Scientist: The target is the YpoC-like domain-containing protein from Litchfieldia salsa.

Target sequence: MLEQETKFKIPSDFFHPLFFSCDANHLLKIEPDIKETLKSSPFIFDIAFISSHTDVLKPWEEQSTFFPLLMELWNDEKKELNALFKIRDRKKVKARMIKALGYYVQFLNWSNGQAVRELKNWQTSISNLNNKPINAVERLEFIIVKPDQYHSFIQLSQLFEESVKQYYKKLALRKK

Starting antibody Fv, numbered sequentially along each chain: VH: QVQLQESGAEVMKPGASVKISCKATGYTSTFSNFEWVKQRPGHGLEWIGEILPYLDAAYYNEKFKGKATFTADTSSNTAYMQLSSLTSEDSAVYYCARNYYQNQYWGQGTTLTVSS VL: DIELTQSPATLSVTPGDSVSLSCRASQSVGRSLHWYQQKSHESPRLLIKYADFLMSGIPSRFSGSGSGTDFTLSINSVETEDFGMYFCQQSHKLSKTFGGGTKLEIK

Computed backbone of the complex, before any changes:
Amino acid sequence: MLEQETKFKIPSDFFHPLFFSCDANHLLKIEPDIKETLKSSPFIFDIAFISSHTDVLKPWEEQSTFFPLLMELWNDEKKELNALFKIRDRKKVKARMIKALGYYVQFLNWSNGQAVRELKNWQTSISNLNNKPINAVERLEFIIVKPDQYHSFIQLSQLFEESVKQYYKKLALRKK
Amino acid sequence: QVQLQESGAEVMKPGASVKISCKATGYTSTFSNFEWVKQRPGHGLEWIGEILPYLDAAYYNEKFKGKATFTADTSSNTAYMQLSSLTSEDSAVYYCARNYYQNQYWGQGTTLTVSS
Amino acid sequence: DIELTQSPATLSVTPGDSVSLSCRASQSVGRSLHWYQQKSHESPRLLIKYADFLMSGIPSRFSGSGSGTDFTLSINSVETEDFGMYFCQQSHKLSKTFGGGTKLEIK
Repeated sequence: MLEQETKFKIPSDFFHPLFFSCDANHLLKIEPDIKETLKSSPFIFDIAFISSHTDVLKPWEEQSTFFPLLMELWNDEKKELNALFKIRDRKKVKARMIKALGYYVQFLNWSNGQAVRELKNWQTSISNLNNKPINAVERLEFIIVKPDQYHSFIQLSQLFEESVKQYYKKLALRKK
Repeated sequence: QVQLQESGAEVMKPGASVKISCKATGYTSTFSNFEWVKQRPGHGLEWIGEILPYLDAAYYNEKFKGKATFTADTSSNTAYMQLSSLTSEDSAVYYCARNYYQNQYWGQGTTLTVSS
Repeated sequence: DIELTQSPATLSVTPGDSVSLSCRASQSVGRSLHWYQQKSHESPRLLIKYADFLMSGIPSRFSGSGSGTDFTLSINSVETEDFGMYFCQQSHKLSKTFGGGTKLEIK
């Protein structure tokens, strides 16, 4: 049984200046609506797993439930980002890019059957994934350094598209 | 191919300061940490802390705050640990370690002797 | 700080034996528990991250299990190269800590 009011402390391996500053108080909770949880509490399912909370859903085992919701959230961010780049609102662009990057990192790990285990030293986790876009680590490094650049948005969009295509191609082959 | 080379052994007097270096070779990314670990005979391993040069951030074990200071030179891919106000308790082997892609790599260790 | 207690302190075995090394945390560390090996005159080597994730290049005879406060490193059919010290480490809190170690030695 999920405890909806349970607060989740951020494990130190999830500290990252874009996602979780170690100097800030971050309180995450699971909402009844899964889509709202994904939107408001980034990495909460991964953090719950790493913290050994046993009554929390594991998106990497429930891909058919979680991936359509992530795609909806990514599509919403993509629309907002296109508009924000047209008016050159760099501050709002950065905030939206961080959110979208979080969706992608979760999707990439979950599509490989595993939780996001850390953000502090994320490069090792990504490099060990069997199914990932070509040069995914280098491409993600660029986005993390310059999240408010248009080229970072184009790169993130390409990474998402490539990873989604790889996932559904693999899923179709397994049904045969 | 990936190697971490630490600076050589040091013999120091109490009250002095020392700076230990850890140079990484065999890769080009600056998006990895450097961790520092102390090992004294009979005391096992103690985590001192880490520096993440790409974030311009350092995290210290509370026990070593004020004792250890981390810096890094990203152009030479070298990390530094300065130990201040040395006492006999600081006599140990000091390791650096780094997470890079699929693995974790360790330096050979730097022996520090503090004798009065 | 989170204290990690390893047992036994010393484990004497014959090559080919299977062994289990224990690590107990003073409070829950979730799955943020890692295992290191250190042979005589060598730097530590990371064997397992996050309770059960075997690092690249580590023989499959090594495995880890546990969560929360109780963790086990298992070595199935010990080989002569496996003798040495084994340490657990937690990364749940910012101040990471190591256990006191278990010495695996030849009987």

The structures and binding effects discussed here are computed from modelled interfaces rather than measured.

The first trial pairs VH Phe31Gln with VL Gly30Lys. The phenylalanine packs on target Gln123 and Glu141, with a backbone hydrogen bond to Gln123, while the glycine grazes target Ile50, Ser51 and Ser52. What happens?

Colleague: Predicted affinity is far lower, and the variant has no reliable pose. Losing the ring or crowding the glycine's position could be responsible, but the swaps can't be separated.

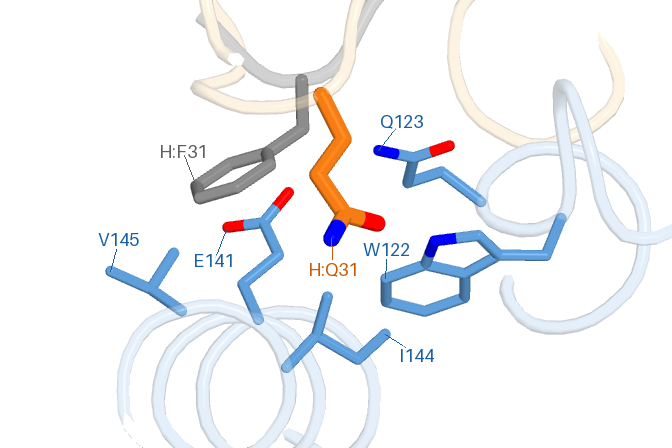
VH Phe31Gln is overlaid on the earlier pose near target Gln123 and Glu141, with the old side chain gray, the new one orange and the target blue. Here and below, any dashes link polar atoms that lie close in one sampled model; the description keeps to bonds found in a majority of the models.

Scientist: What about VL Ser91Leu? This CDR-L3 serine hydrogen-bonds to target Asp13 and, through its backbone, to Ser12.

Colleague: It is far less likely to bind, by the model, and cannot be placed with confidence. Leucine has no hydroxyl to offer the aspartate and may also be too bulky.

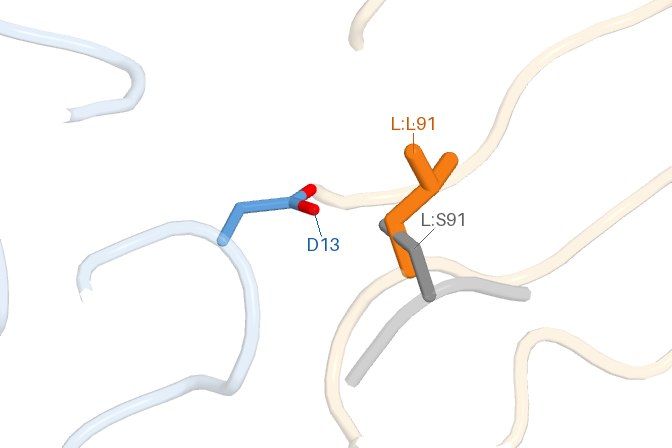
VL Ser91Leu is overlaid on the earlier pose beside target Asp13.

Scientist: Next come VL Phe53Ile and VL His92Phe. The phenylalanine rests on target Arg117, and the histidine shares a backbone hydrogen bond with target Ser12.

Colleague: Predicted affinity increases greatly, so this becomes the parent, the design that later swaps build on. VL Ile53 still rests on Arg117. VL Phe92 keeps the backbone bond and adds packing on target Lys9, Pro11 and Ser51. VL Lys96 gains a salt bridge to target Asp13, though VH Tyr101 loses a backbone bond to target Thr124. The new ring's packing is a plausible cause, but neither swap is tested alone.

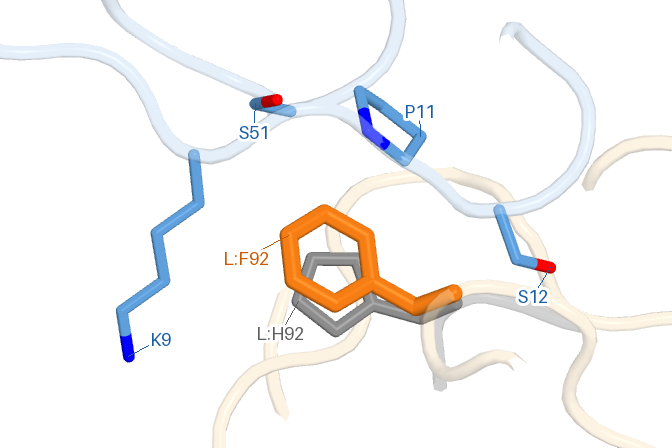
VL His92Phe is shown with target Lys9, Pro11, Ser12 and Ser51.

Scientist: And VH Asn99Glu, in CDR-H3, where the asparagine lies against target Thr124?

Colleague: That gives a better predicted binder and the new parent. The glutamate still touches Thr124 and now packs on and hydrogen-bonds to target Asn121, while VL Tyr50 gains packing on target Glu118. The longer reach seems to outweigh placing another negative charge near Glu118.

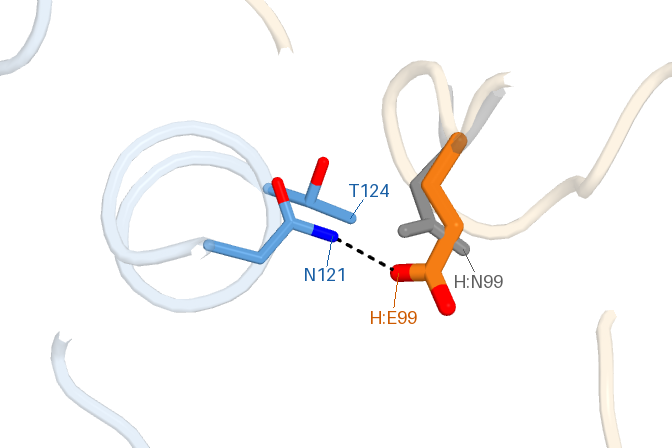
VH Asn99Glu is shown with target Asn121 and Thr124.

Scientist: Take VH Ser32Phe with VH Tyr101Val. The serine only brushes target Asn121 and Gln123, and the tyrosine packs on target Ser127.

Colleague: Predicted affinity is lower, so the parent stays. VH Phe32 reaches Gln123, but VH Val101 makes only glancing contact with the helix carrying Ser127. The salt bridge from VL Lys96 to target Asp13 also goes. Valine may be too short, although the added ring could share the blame.

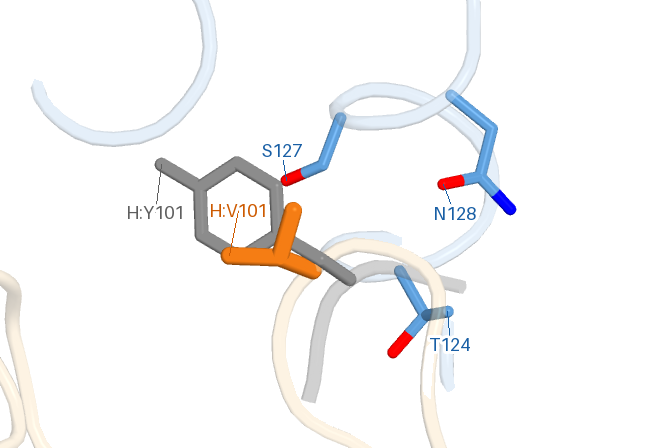
VH Tyr101Val is shown with target Thr124, Ser127 and Asn128.

Scientist: How does VL Ser91Thr fare, at the serine that bonds to target Ser12 and Asp13?

Colleague: It is a poorer predicted binder than the parent. Threonine keeps both hydrogen bonds, so the contacts don't explain the drop. Taken with the leucine result, it suggests there is little room for even an extra methyl group.

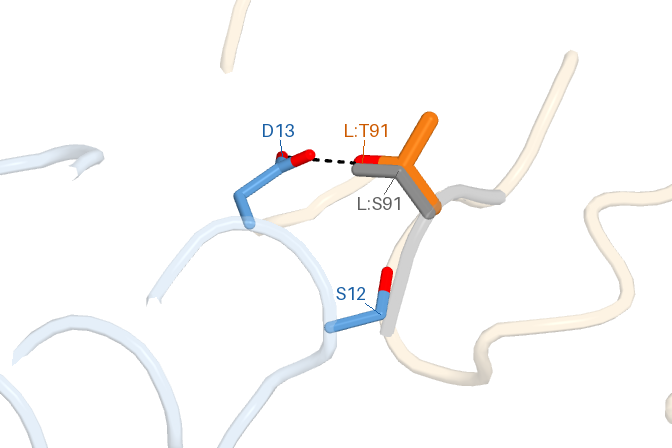
VL Ser91Thr is shown with target Ser12 and Asp13.

Scientist: Now consider VH Tyr59Trp and VH Gln102Tyr. The tyrosine packs on target Phe15, Cys22 and Lys120. The glutamine touches target Asn128 and bonds to it through the backbone.

Colleague: Predicted affinity decreases. VH Trp59 keeps only Lys120, and VH Tyr102 lies against target Ser127 and Asn128 without the hydrogen bond. VH Glu50 also stops packing on Lys120. Each larger side chain gives something up, so either could be the cause.

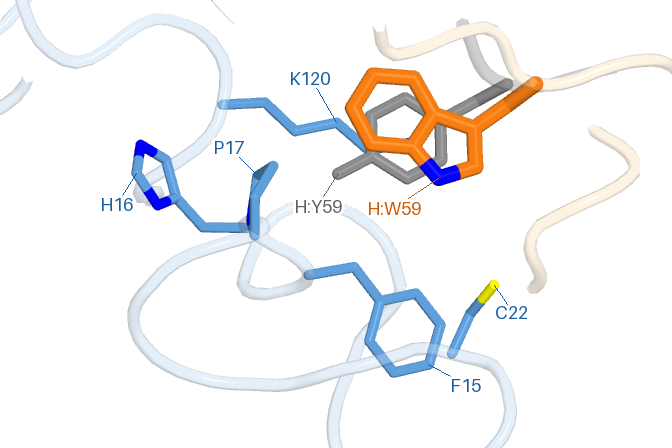
VH Tyr59Trp is shown with target Phe15, His16, Pro17, Cys22 and Lys120.

Scientist: What does VH Asn33Tyr do? That CDR-H1 asparagine hardly reaches target Asn121.

Colleague: Predicted affinity is about the same, and the parent is kept. The new ring packs on target Lys120, and contacts appear with target Val137 and Ser12. However, VH Glu50 loses its packing on Lys120, VH Tyr54 a hydrogen bond to target Trp122, and VH Tyr59 its contact with target Phe15. Gains and losses appear to cancel.

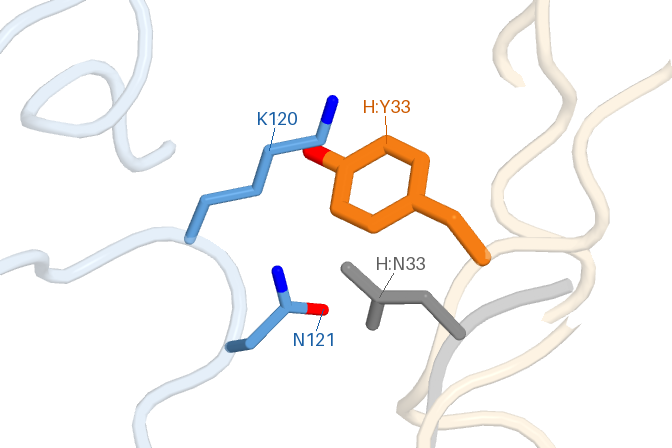
VH Asn33Tyr is shown with target Lys120 and Asn121.

Scientist: Suppose we combine VH Tyr101Phe with VL Tyr50Asp. The VH tyrosine sits on target Ser127. The VL one hydrogen-bonds to target Asp13 and packs on Arg117 and Glu118.

Colleague: The result is a much poorer predicted binder. VH Phe101 still sits on Ser127. VL Asp50 forms a salt bridge with Arg117 but gives up the tyrosine's contacts, and VL Lys96 loses its bridge to Asp13. I suspect the aspartate, which replaces a broad ring with a negative charge near acidic Asp13 and Glu118, though the trial doesn't isolate it.

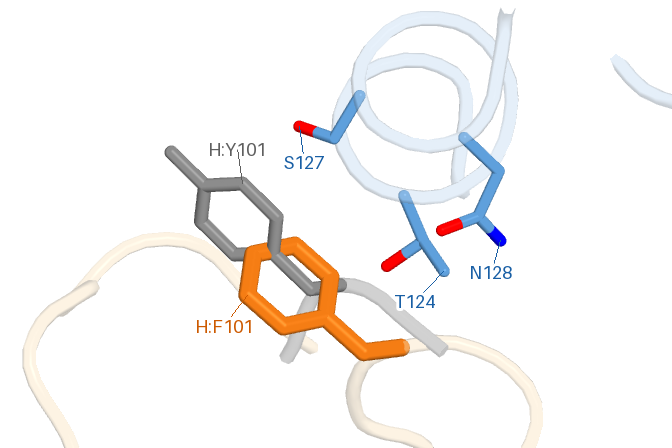
VH Tyr101Phe is shown with target Thr124, Ser127 and Asn128.

Scientist: What about VL Ser32Asp with VL Ser91Tyr? The first serine skims target Ile50, and the second holds those bonds to target Ser12 and Asp13.

Colleague: Predicted affinity is much lower, with no dependable pose. A bulky tyrosine at VL 91 would fit the earlier signs of tight space, but the added acid may contribute too.

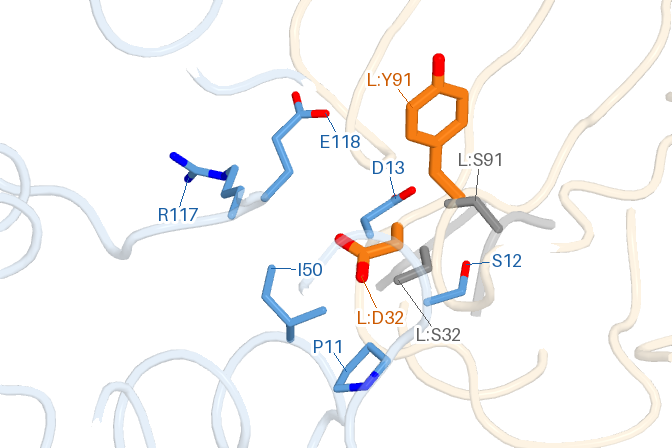
VL Ser91Tyr and VL Ser32Asp are overlaid on the earlier pose near target Ser12, Asp13, Ile50 and Glu118.

Scientist: Then there is VL Gly30Glu with VL Lys49His. The glycine lightly touches target Ile50, Ser51 and Ser52, and the framework lysine forms a salt bridge with target Glu118.

Colleague: By the model, this variant is much less likely to bind, and its placement is uncertain. Histidine is shorter and mostly uncharged, so it would probably lose the bridge. Replacing the glycine may also hurt, but that swap always comes with another.

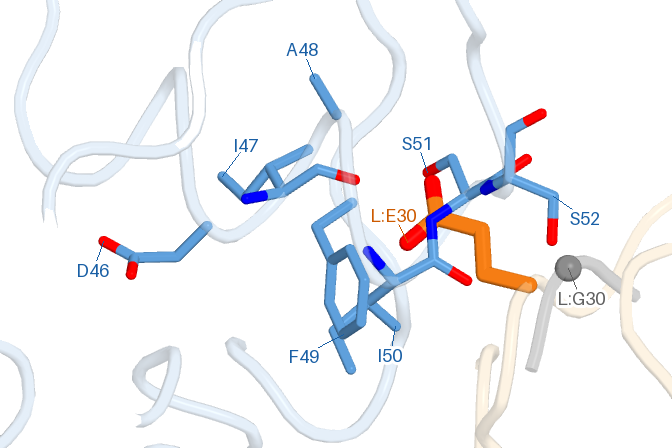
VL Gly30Glu is overlaid on the earlier pose beside target residues Asp46 through Ser52.

Scientist: And VL Ser32Lys with VL Lys49Val? Again the serine just meets target Ile50, and the lysine pairs with target Glu118.

Colleague: Predicted affinity decreases sharply, and no trustworthy pose emerges. Valine cannot form the salt bridge, and a lysine at VL 32 evidently doesn't make up for it. Both trials that remove VL Lys49 suggest its charge matters, although each carries a second swap.

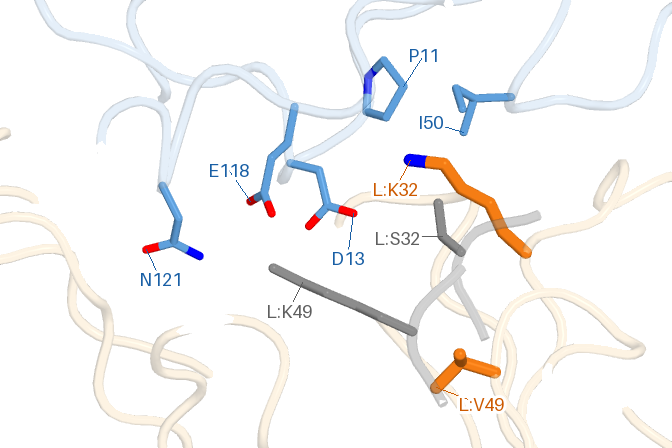
VL Ser32Lys and VL Lys49Val are shown with target Pro11, Asp13, Ile50, Glu118 and Asn121.

Scientist: How about VH Tyr59Met alone, at the CDR-H2 ring that spans target Phe15, Cys22 and Lys120?

Colleague: It is less likely to bind than the parent, by the model. Methionine retains only Cys22, much as tryptophan retains only Lys120. Tyrosine's shape seems better suited to reaching across this patch.

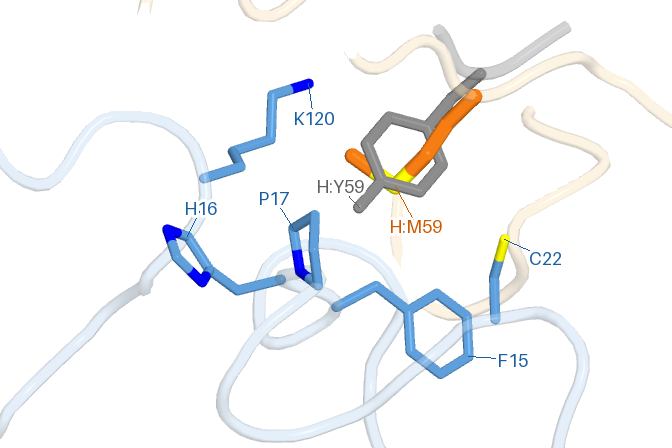
VH Tyr59Met is shown with target Phe15, His16, Pro17, Cys22 and Lys120.

Scientist: Next are VH Phe31Tyr and VL Arg31Leu. The phenylalanine packs on target Glu141 and the arginine on target Phe49. Their backbones bond to target Gln123 and Ile50, respectively.

Colleague: Predicted affinity is higher, making this the parent. Both backbone bonds survive. VH Tyr31 extends its packing to target Val145, VL Leu31 covers both Phe49 and Ile50, and VL Leu94 picks up target Cys22. Leucine plausibly suits that nonpolar patch better than a charged side chain does, but either swap may supply the gain.

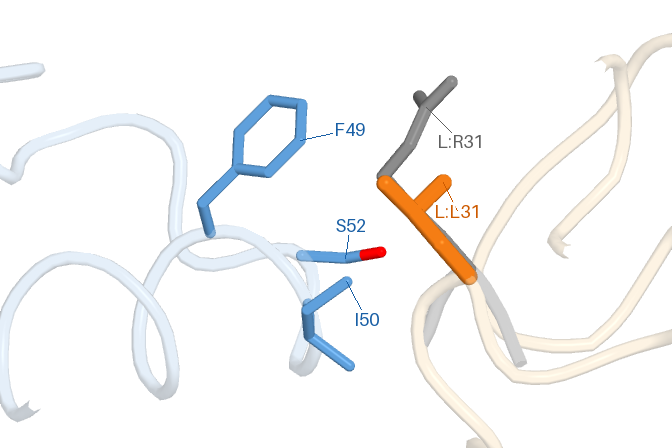
VL Arg31Leu is shown with target Phe49, Ile50 and Ser52.

Scientist: What happens with VH Tyr54Asp, where the ring packs on target Val145?

Colleague: Predicted affinity decreases, and the swap is dropped. The aspartate hydrogen-bonds to target Gln123 but leaves Val145. Elsewhere, hydrogen bonds are rearranged and VL Lys96 loses its bridge to target Asp13. The new polar contacts apparently don't repay the lost packing and salt bridge.

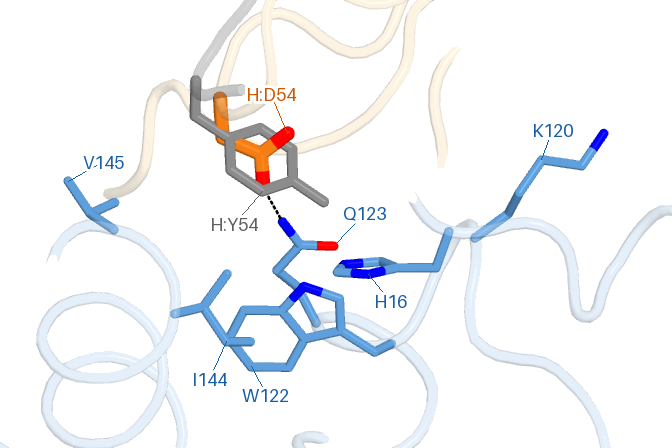
VH Tyr54Asp is shown with target Trp122, Gln123, Ile144 and Val145.

Scientist: Which design is best overall?

Colleague: The one carrying VH Phe31Tyr and Asn99Glu with VL Arg31Leu, Phe53Ile and His92Phe. Its predicted affinity is far higher than that of the starting design, and its interface is modelled with confidence.

Final sequences: VH: QVQLQESGAEVMKPGASVKISCKATGYTSTYSNFEWVKQRPGHGLEWIGEILPYLDAAYYNEKFKGKATFTADTSSNTAYMQLSSLTSEDSAVYYCAREYYQNQYWGQGTTLTVSS VL: DIELTQSPATLSVTPGDSVSLSCRASQSVGLSLHWYQQKSHESPRLLIKYADILMSGIPSRFSGSGSGTDFTLSINSVETEDFGMYFCQQSFKLSKTFGGGTKLEIK

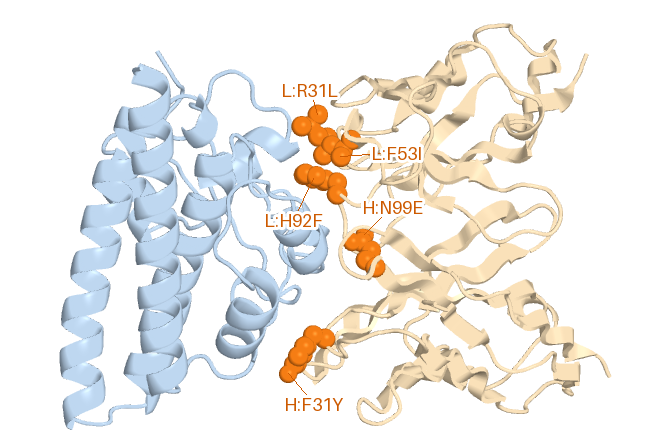
The final complex has the target in pale blue, the binder in pale orange and the side chains that differ from the start as orange spheres.

Scientist: So what does this target want from a binder?

Colleague: The predictions favor a polar network around target Ser12 and Asp13, supplied by a small serine at VL 91, tyrosine at VL 50 and lysine at VL 96. They also favor complementary charges, with VL Lys49 facing target Glu118 and VH Glu50 facing target Lys120. Glutamate at VH 99 is preferred to asparagine for reaching target Asn121 and Thr124.

Around these, the favored design packs rings and nonpolar side chains. VL Phe92 covers target Pro11, and VL Leu31 covers target Phe49 and Ile50. Tyrosines at VH 31 and 54 meet target Val145, VH Tyr59 spans target Phe15, Cys22 and Lys120, and VH Tyr101 lies on target Ser127.

The predictions argue against enlarging VL Ser91, replacing VH Tyr59 or trading VH Tyr54 for an acid. On the weaker evidence of paired swaps, they also discourage removing VL Lys49, losing the rings at VH 31, VH 101 or VL 50, and putting charges at VL 30 or 32.